Substitutions in an antibody Fv modelled against a Fusarium AA1-like domain-containing protein

Target, the AA1-like domain-containing protein from Fusarium (possibly a single domain of it): MASRELLVVILNHTNEELNLELESPSLEHAHWLASSDSRPPQEILAGESGMLRCEPNHMGRGFEGSVTYRIVGFEMNNKVTFSWNIPYVGLNKYNCSYPADAFNVKVLGGRGNQAVVVFVFEPSLRSDTN

Starting Fv, with the heavy and light chains each numbered sequentially: VH: QVHLEESGGGLVKPGGSLRLSCVASGFIFSHLGMSWIRQAPGKGLEWLSYINWDGSEISNADSMKGRFTISRDNARSSLYLQVHSLRVEDTAVYYCARFAFNYLRNSVYFTHWGQGTLVTVSS VL: QSALTQPPSASGTPGQRVTISCSGSSSNIGSYSVHWYQQLPGTAPKLLIYSNNNRKSGVPDRFSGSRSGTSASLAISGLRSEDEADYYCAAWDSGLGGLVFGTGTKVTVL

Computed backbone of the complex, before any changes:
Amino acid sequence: MASRELLVVILNHTNEELNLELESPSLEHAHWLASSDSRPPQEILAGESGMLRCEPNHMGRGFEGSVTYRIVGFEMNNKVTFSWNIPYVGLNKYNCSYPADAFNVKVLGGRGNQAVVVFVFEPSLRSDTN
Amino acid sequence: QVHLEESGGGLVKPGGSLRLSCVASGFIFSHLGMSWIRQAPGKGLEWLSYINWDGSEISNADSMKGRFTISRDNARSSLYLQVHSLRVEDTAVYYCARFAFNYLRNSVYFTHWGQGTLVTVSS
Amino acid sequence: QSALTQPPSASGTPGQRVTISCSGSSSNIGSYSVHWYQQLPGTAPKLLIYSNNNRKSGVPDRFSGSRSGTSASLAISGLRSEDEADYYCAAWDSGLGGLVFGTGTKVTVL
């Protein structure tokens, strides 16, 4: 209970399937919780969600990580990355990398020592300019 | 909303040629592979060709070999099928479609289809 | 030789369950995922089921797909009049180096 813990929720609000990249995920100074549903899912189908749970290896140390998904159907500029940096002291930080000409990611929540962050992967308002 | 609009079909005599076009909207056309599929009247679906996002990779069904050429113009969000030496058996509705490949599932499929353009080859 | 085999027709009354088989070989269904397309009368095909058992967004859950060995099946539970259409299975074929479609099944609602 005193341990820092992060629950990451990924909402796939697009018409595209997401597939976990082979060399993803990445964790630094953290590990996945023991249950099988704590590891990043291999697939997040269109309109569905995925979850992962991680905690630091050592009390009193921050941790960070990321997951990268391939956007199925796209042959280039086809990856979305969700990243977190959970310091021992200070505010949690979240970053995303995505094809901004087609998609957007919103970041919700994610505060505190037992944080829940929600990444909302969604179409860009500019997706129809092509 | 993804939209694909074919055009360029019509009545042509055997031995003739047509250029079929497909204009895309509602997505970033230059990021995706595309295909042509046809359907003869009262018959099933037949895959014809695939072209990748930049046109550097093309795959054709054996039935097309030597007579049909797929191409794309990403600046115009357009896909083309140049058809030559047309025969009566080439009479069909020609569809363009968005191609998807999911290597995790060994899945090759078409996410979206146009309405089709009819080619009639008749003397 | 280049088509997956489907029954030419299937029928049921409203509310019944209808299944459509799709038979292939080790070079296609035995190795690659199966997809299903619905073609309503006078319209273009649309994707219904992809990667064996995933429903395309907006497809009712009364449609389901499965794959076993070199065969696949589409099931329509709770059959409705709007399901009257042609249904095609499809898969990649490594022997041909291309996509193959099934022969098609016309579903009639009695």
């Amino acid at each position: 209970m005193a341990s820092r813990e992060l629950l990451v929720v990924i909402l796939n609000h697009t018409n595209e399937e997401l597939n976990l990249e082979l060399e993803s995920p990445s964790l630094e100074h953290a590990h996945w919780l023991a249950s099988s549903d704590s590891r990043p899912p291999q697939e997040i189908l269109a309109g569905e969600s995925g979850m992962l749970r991680c905690e630091p290896n050592h009390m009193g140390r921050g941790f960070e990580g990321s997951v990268t998904y391939r956007i199925v159907g796209f042959e280039m500029n086809n990856k979305v990355t969700f990243s977190w940096n959970i310091p021992y002291v200070g505010l949690n930080k979240y970053n995303c990398s995505y094809p901004a000409d087609a998609f957007n990611v919103k970041v919700l929540g994610g505060r505190g020592n037992q944080a829940v962050v929600v990444f909302v992967f969604e179409p860009s308002l500019r997706s129809d300019t092509n | 909303q993804v939209h694909l609009e074919e055009s360029g079909g019509g009545l042509v005599k055997p031995g003739g040629s047509l250029r079929l076009s497909c204009v895309a909207s509602g997505f970033i056309f230059s990021h995706l592979g595309m295909s042509w599929i046809r359907q003869a009247p009262g018959k099933g679906l037949e895959w014809l060709s695939y072209i990748n996002w930049d046109g550097s990779e093309i795959s054709n069904a054996d039935s097309m070999k030597g007579r049909f050429t797929i191409s794309r113009d990403n600046a115009r969000s357009s896909l083309y099928l140049q058809v030559h030496s047309l025969r009566v058996e080439d009479t069909a509705v020609y569809y363009c479609a968005r191609f998807a490949f999911n290597y995790l599932r060994n899945s090759v499929y078409f996410t979206h289809w146009g309405q089709g353009t009819l080619v009639t080859v008749s003397s | 030789q280049s088509a997956l085999t489907q029954p030419p027709s299937a029928s049921g009354t409203p509310g019944q369950r209808v299944t459509i088989s799709c038979s292939g070989s080790s070079s296609n269904i035995g190795s690659y995922s199966v997809h299903w397309y619905q073609q309503l009368p006078g319209t273009a095909p649309k994707l219904l089921i992809y990667s064996n058992n995933n429903r395309k967004s907006g497809v009712p859950d009364r449609f389901s797909g499965s794959r076993s060995g070199t065969s696949a099946s589409l099931a329509i539970s709770g059959l409705r009049s709007e399901d009257e259409a042609d249904y095609y299975c499809a898969a990649w074929d490594s022997g041909l180096g291309g996509l193959v479609f099934g022969t098609g099944t016309k579903v009639t609602v009695l």

All structures and binding effects described here were predicted by computation rather than measured.

Variant 1. Against the target, heavy H31Y made for a better predicted binder. In CDR-H1, the histidine had rested against target F74, M76 and N77 and shared a backbone-to-backbone hydrogen bond with target E75. Tyrosine preserved all of this and added hydrogen bonds to target N77 and D101, while heavy L104 came into contact with target Q42. The longer aromatic side chain probably helped because it could cover the same surface and still reach polar partners with its hydroxyl. This variant became the parent sequence.

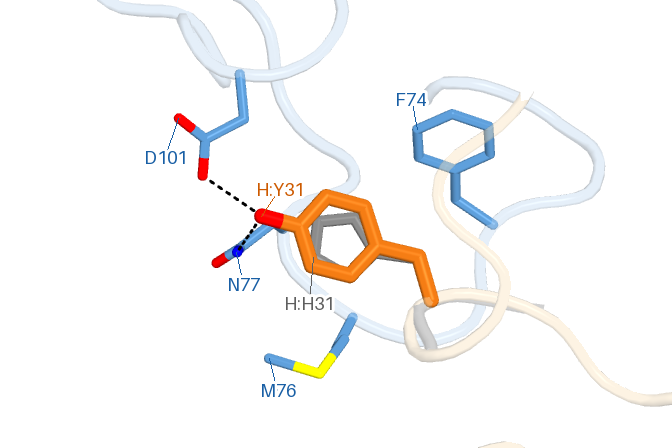
Heavy H31Y is shown with target F74, M76, N77 and D101, with the old side chain in gray, the new one in orange and the target residues in blue. Throughout, dashed lines are the polar contacts of just the one model drawn; a bond that most other predictions lack is treated as absent in the text.

Variant 2. The model estimated that heavy Y31I + N52K greatly diminished binding. Heavy N52, in CDR-H2, had only grazed target E75, and the variant could not be placed reliably enough to read new contacts. Isoleucine lacks the ring and hydroxyl of heavy Y31, and lysine may have been too long for position 52 despite the nearby acid. Their effects could not be separated, and neither was kept.

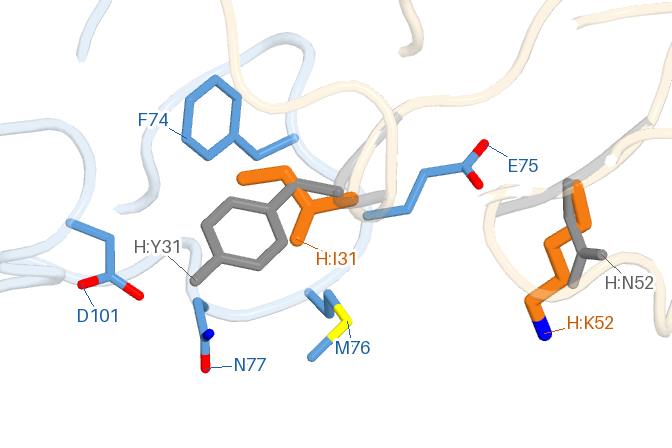
Heavy Y31I + N52K is laid onto the earlier design's pose, beside target F74, E75, M76, N77 and D101.

Variant 3. For heavy G33F, predicted affinity fell sharply. This CDR-H1 glycine had formed a hydrogen bond from its backbone to target E75, a residue also engaged by heavy Y31, Y50 and W53. No dependable arrangement of the complex emerged with phenylalanine. A large ring in so closely surrounded a place probably left too little room for the glutamate, and glycine was retained.

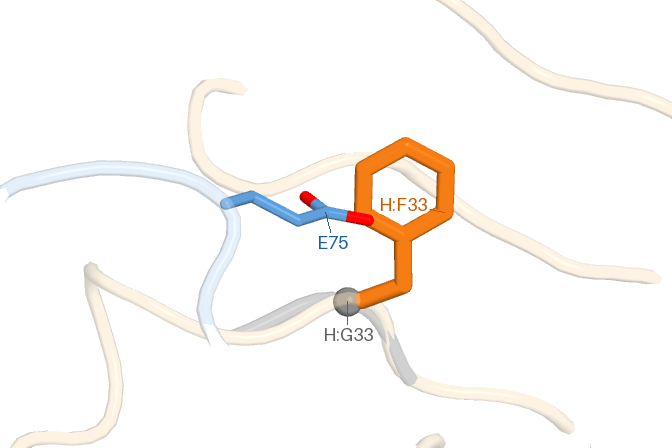
Heavy G33F is laid onto the earlier design's pose, beside target E75.

Variant 4. Predicted binding after heavy Y31R + light N54D was far weaker. Light N54, in CDR-L2, had lain against target L45, but the variant's binding geometry was too uncertain to show what replaced this contact. Arginine may have been a poor substitute for the tyrosine ring, and aspartate brought negative charge toward a target surface rich in glutamates. Either or both could have been responsible, and the parent sequence stood.

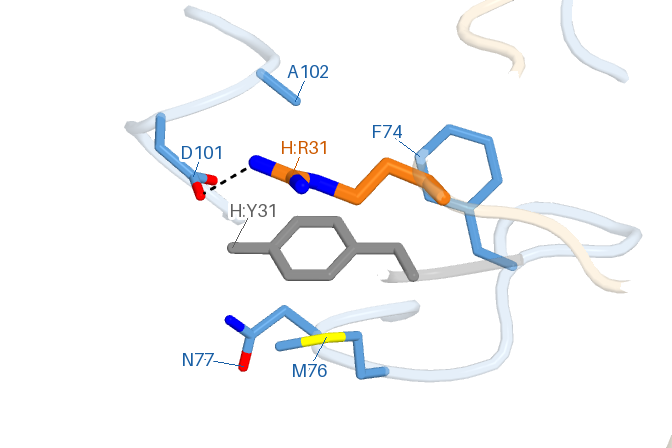
Heavy Y31R is shown with target F74, M76, N77, D101 and A102.

Variant 5. Heavy Y31S gave a worse binder in the prediction. Serine kept the contact with target F74 and the backbone hydrogen bond to E75, but lost the packing against M76 and N77 and the hydrogen bonds to N77 and D101. A hydroxyl alone was evidently insufficient, presumably because it needed the ring to carry it out to its partners and fill the space between. Tyrosine was kept.

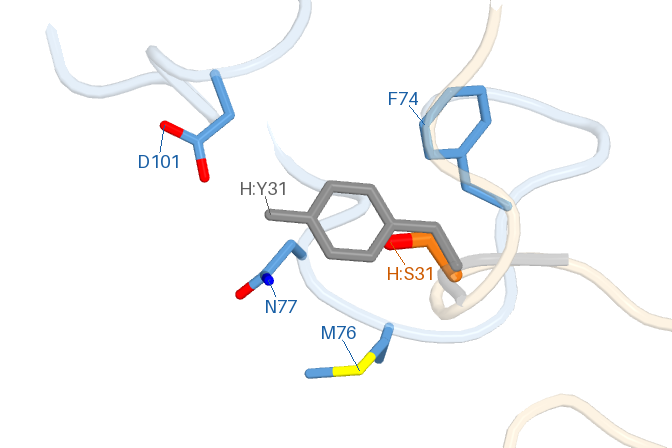
Heavy Y31S is shown with target F74, M76, N77 and D101.

Variant 6. By the model's estimate, heavy F99Y left binding essentially unchanged. Both side chains at this CDR-H3 position made only glancing contact with target G73 and E75. The added hydroxyl found no hydrogen-bonding partner on the target, which may explain why it brought no benefit. The substitution was not adopted.

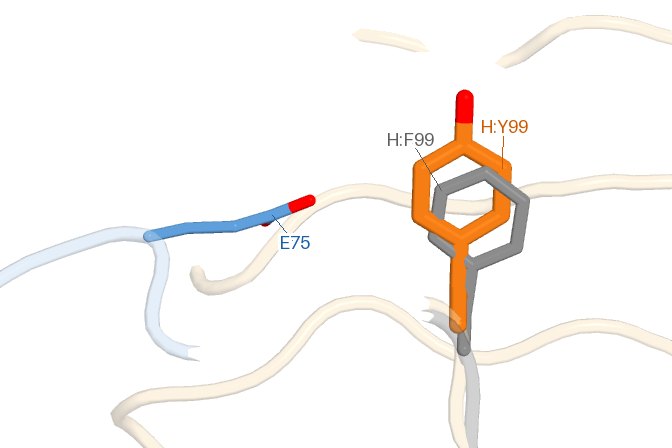
Heavy F99Y is shown with target E75.

Variant 7. With heavy A100V, computed affinity rose. Alanine at this CDR-H3 position had scarcely reached target G73, whereas valine packed against both V72 and G73. Heavy R98 also gained a hydrogen bond to the backbone of target G73, although heavy L104 lost its contact with Q42. The two extra methyl groups probably filled a small gap and helped seat CDR-H3 against the target loop. This variant became the parent sequence.

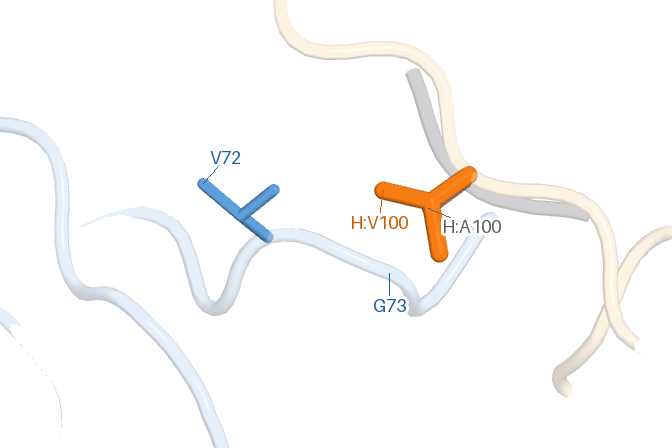
Heavy A100V is shown with target V72 and G73.

Variant 8. Binding after heavy L32V + light N53S was predicted to be about the same. The CDR-H1 leucine had packed against target F74, while the shorter valine only brushed G73, F74 and E75. Light position 53, in CDR-L2, had no persistent target contact with either side chain, and neighboring light N54 lost its contact with target L45. These packing losses appeared to cost little, but the pair offered no advantage and was set aside.

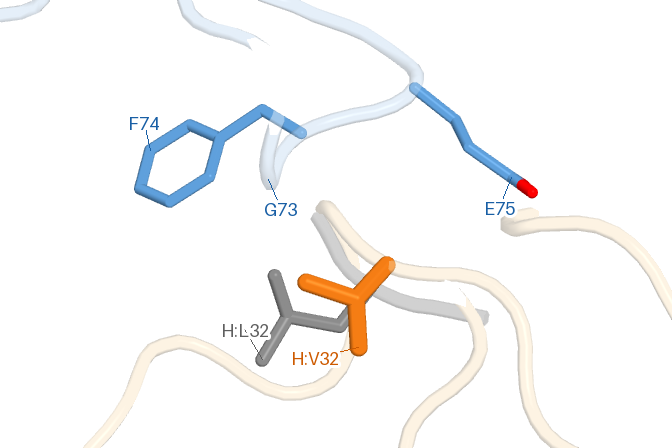
Heavy L32V is shown with target G73, F74 and E75.

Variant 9. Heavy Y31S + L32Y made for a much poorer predicted binder. In the parent sequence both residues had packed against target F74, and the model found no trustworthy placement for the variant. Serine at heavy 31 had already been unfavorable alone, and a tyrosine one position along did not rescue it. The larger ring at heavy 32 may have added crowding, though it was never tested by itself. The pair was discarded.

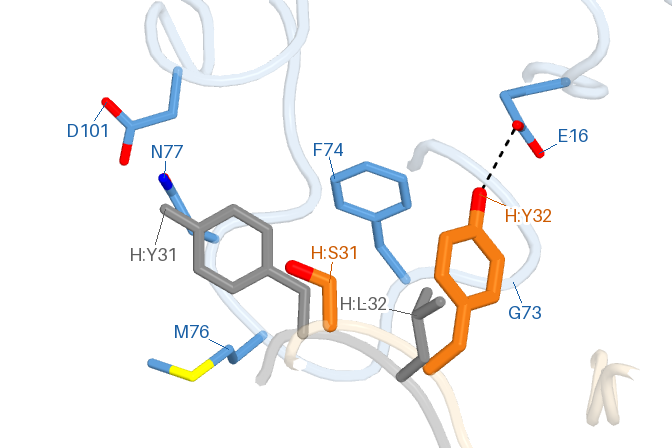
Heavy Y31S + L32Y is shown with target E16, G73, F74, M76, N77 and D101.

Variant 10. The model estimated that heavy L32V + light N54R boosted binding. Valine again traded packing on target F74 for marginal contacts. At light 54, the asparagine's contact with target L45 gave way to salt bridges from arginine to E17 and E43. Framework residue light Y50 also began to pack against target E17 and hydrogen-bond to it. A positive group bridging two acidic residues offered a plausible explanation, although the comparison did not isolate either substitution. Both entered the parent sequence.

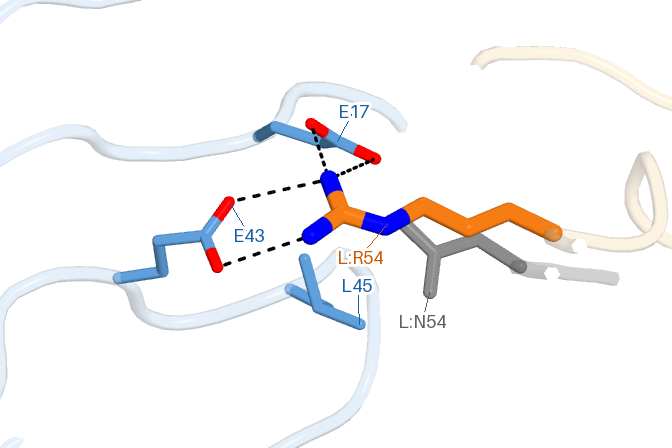
Light N54R is shown with target E17, E43 and L45.

Variant 11. For heavy I28A, predicted affinity stayed roughly level. The CDR-H1 isoleucine had lain against target D101 and A102, whereas alanine contacted F74. Heavy V32 also gained packing on target F74, and heavy Y50 lost its packing on E75. These small shifts may have offset one another, suggesting that a bulky side chain was dispensable here. Isoleucine remained in the parent sequence.

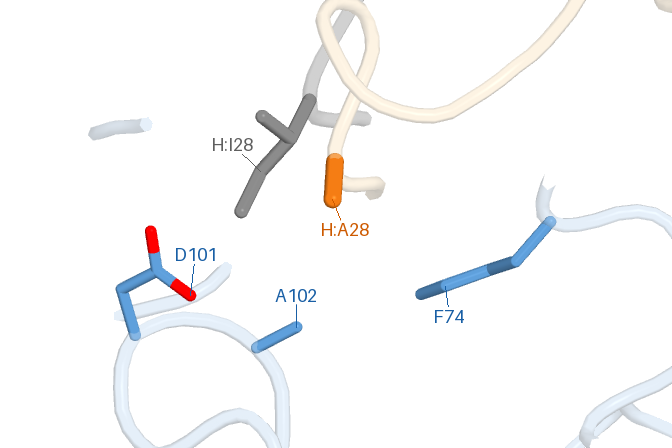
Heavy I28A is shown with target F74, D101 and A102.

Variant 12. Modelled binding after light R54E was weaker. The salt bridges to target E17 and E43 disappeared, and glutamate made only a faint contact with L45. Reversing the charge removed an attraction and probably made the acidic patch an unwelcome neighbor. This single substitution supported a contribution from the arginine itself, which was retained.

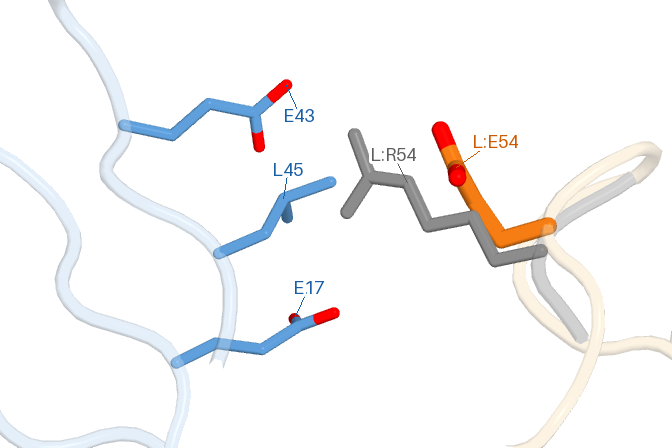
Light R54E is shown with target E17, E43 and L45.

Variant 13. Against the target, light W92Y yielded a binder predicted to be much like the parent sequence. Neither aromatic residue at this CDR-L3 position held a lasting contact with the target, so the exchange presumably had little to act on. It was not carried forward.

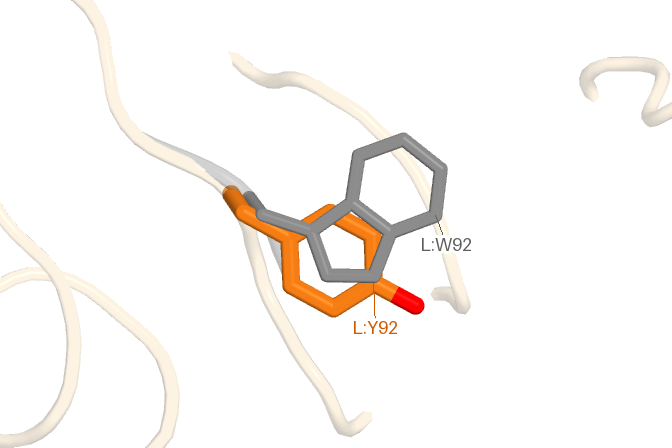
Light W92Y is shown with no target residue close enough to be drawn.

Variant 14. According to the model, heavy Y31N + N102D reduced binding substantially. Asparagine at heavy 31 kept the packing on target F74 and M76 and the backbone bond to E75, but lost all contact with N77 and D101. In CDR-H3, heavy N102 had hydrogen-bonded to target E17, and aspartate instead set a negative charge beside that glutamate. It still packed on target V72, and gained a hydrogen bond to N19 and a salt bridge to R70.

Elsewhere, heavy V32 gained packing on target F74, but contacts were lost between heavy I28 and target D101, heavy Y50 and target E75 (packing), and heavy R98 and target G73. The missing tyrosine and the charge repulsion probably outweighed the gains, in unknown proportions. Neither substitution was kept.

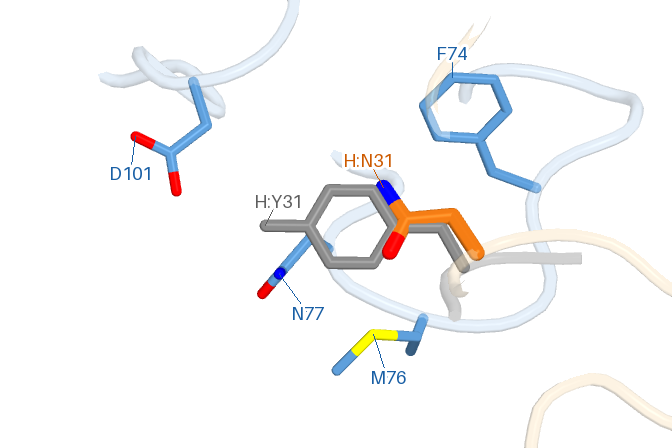
Heavy Y31N is shown with target F74, M76, N77 and D101.

Variant 15. With heavy Y50R, computed affinity hardly moved. This CDR-H2 tyrosine had both packed against target E75 and hydrogen-bonded to it, and arginine replaced those interactions with a salt bridge. Because the glutamate already had a good partner, the new ion pair may simply have repaid what was lost. Tyrosine stayed in place.

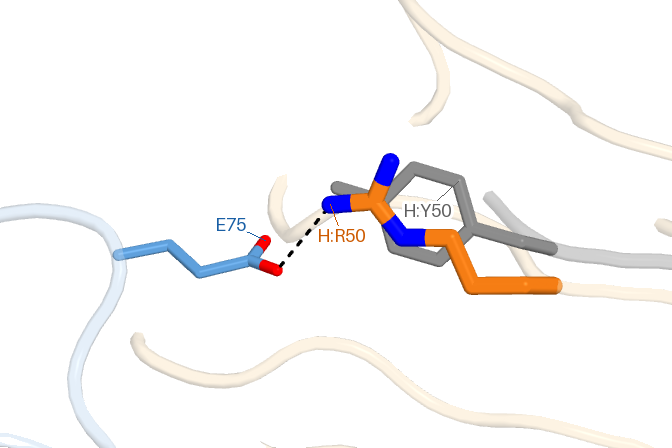
Heavy Y50R is shown with target E75.

Variant 16. Binding after light R54K was expected to be weaker. Lysine preserved the salt bridges to target E17 and E43 and added packing on L45. Heavy V32 gained packing on target F74, while light Y50 lost its packing on E17. These contacts did not clearly explain the decline. Arginine's broad, planar guanidinium group may have spanned the two carboxylates better than lysine's compact amino group, and arginine was kept.

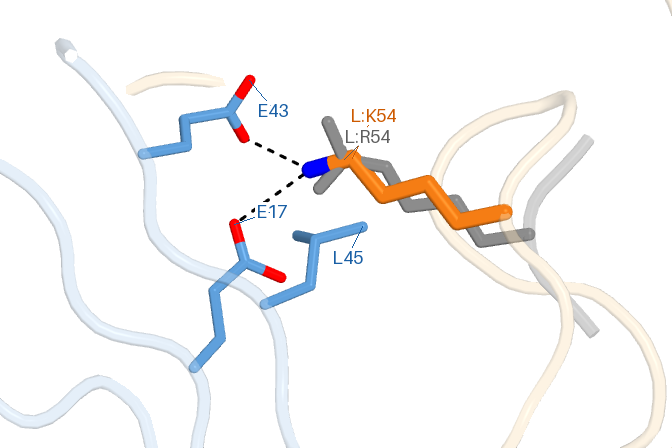
Light R54K is shown with target E17, E43 and L45.

The best design overall was variant 10, carrying heavy H31Y + L32V + A100V + light N54R. It was predicted to bind far better than the starting Fv, with moderate confidence in the modelled interface.

Its sequence was: VH: QVHLEESGGGLVKPGGSLRLSCVASGFIFSYVGMSWIRQAPGKGLEWLSYINWDGSEISNADSMKGRFTISRDNARSSLYLQVHSLRVEDTAVYYCARFVFNYLRNSVYFTHWGQGTLVTVSS VL: QSALTQPPSASGTPGQRVTISCSGSSSNIGSYSVHWYQQLPGTAPKLLIYSNNRRKSGVPDRFSGSRSGTSASLAISGLRSEDEADYYCAAWDSGLGGLVFGTGTKVTVL

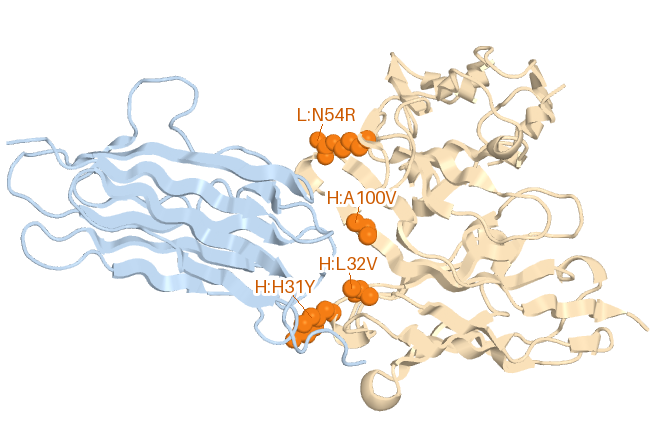
The whole final complex is shown with the target in pale blue, the binder in pale orange and the side chains that differ from the start as orange spheres.

The predictions favored a binder that fitted closely around the target loop from V72 to N77. Heavy 31 was best served by tyrosine, whose ring covered F74 and M76 and which hydrogen-bonded to N77 and D101. Glycine at heavy 33 appeared to leave room for target E75, which was also held by heavy W53 and by either tyrosine or arginine at heavy 50. A small, branched hydrophobic side chain suited heavy 100, against target G73.

At the acidic patch formed by target E16, E17 and E43, the predictions favored arginine at light 54 over both lysine and glutamate. Heavy R98 and R105 supplied further salt bridges, and neutral heavy N102 and light Y50 hydrogen-bonded to E17, although none of these four was varied alone. The changes tried at heavy 28 and 99 and light 92 made little predicted difference. The modelled results argued against giving up the tyrosine at heavy 31, adding bulk at heavy 33, or placing negative charge near target E17 and E43.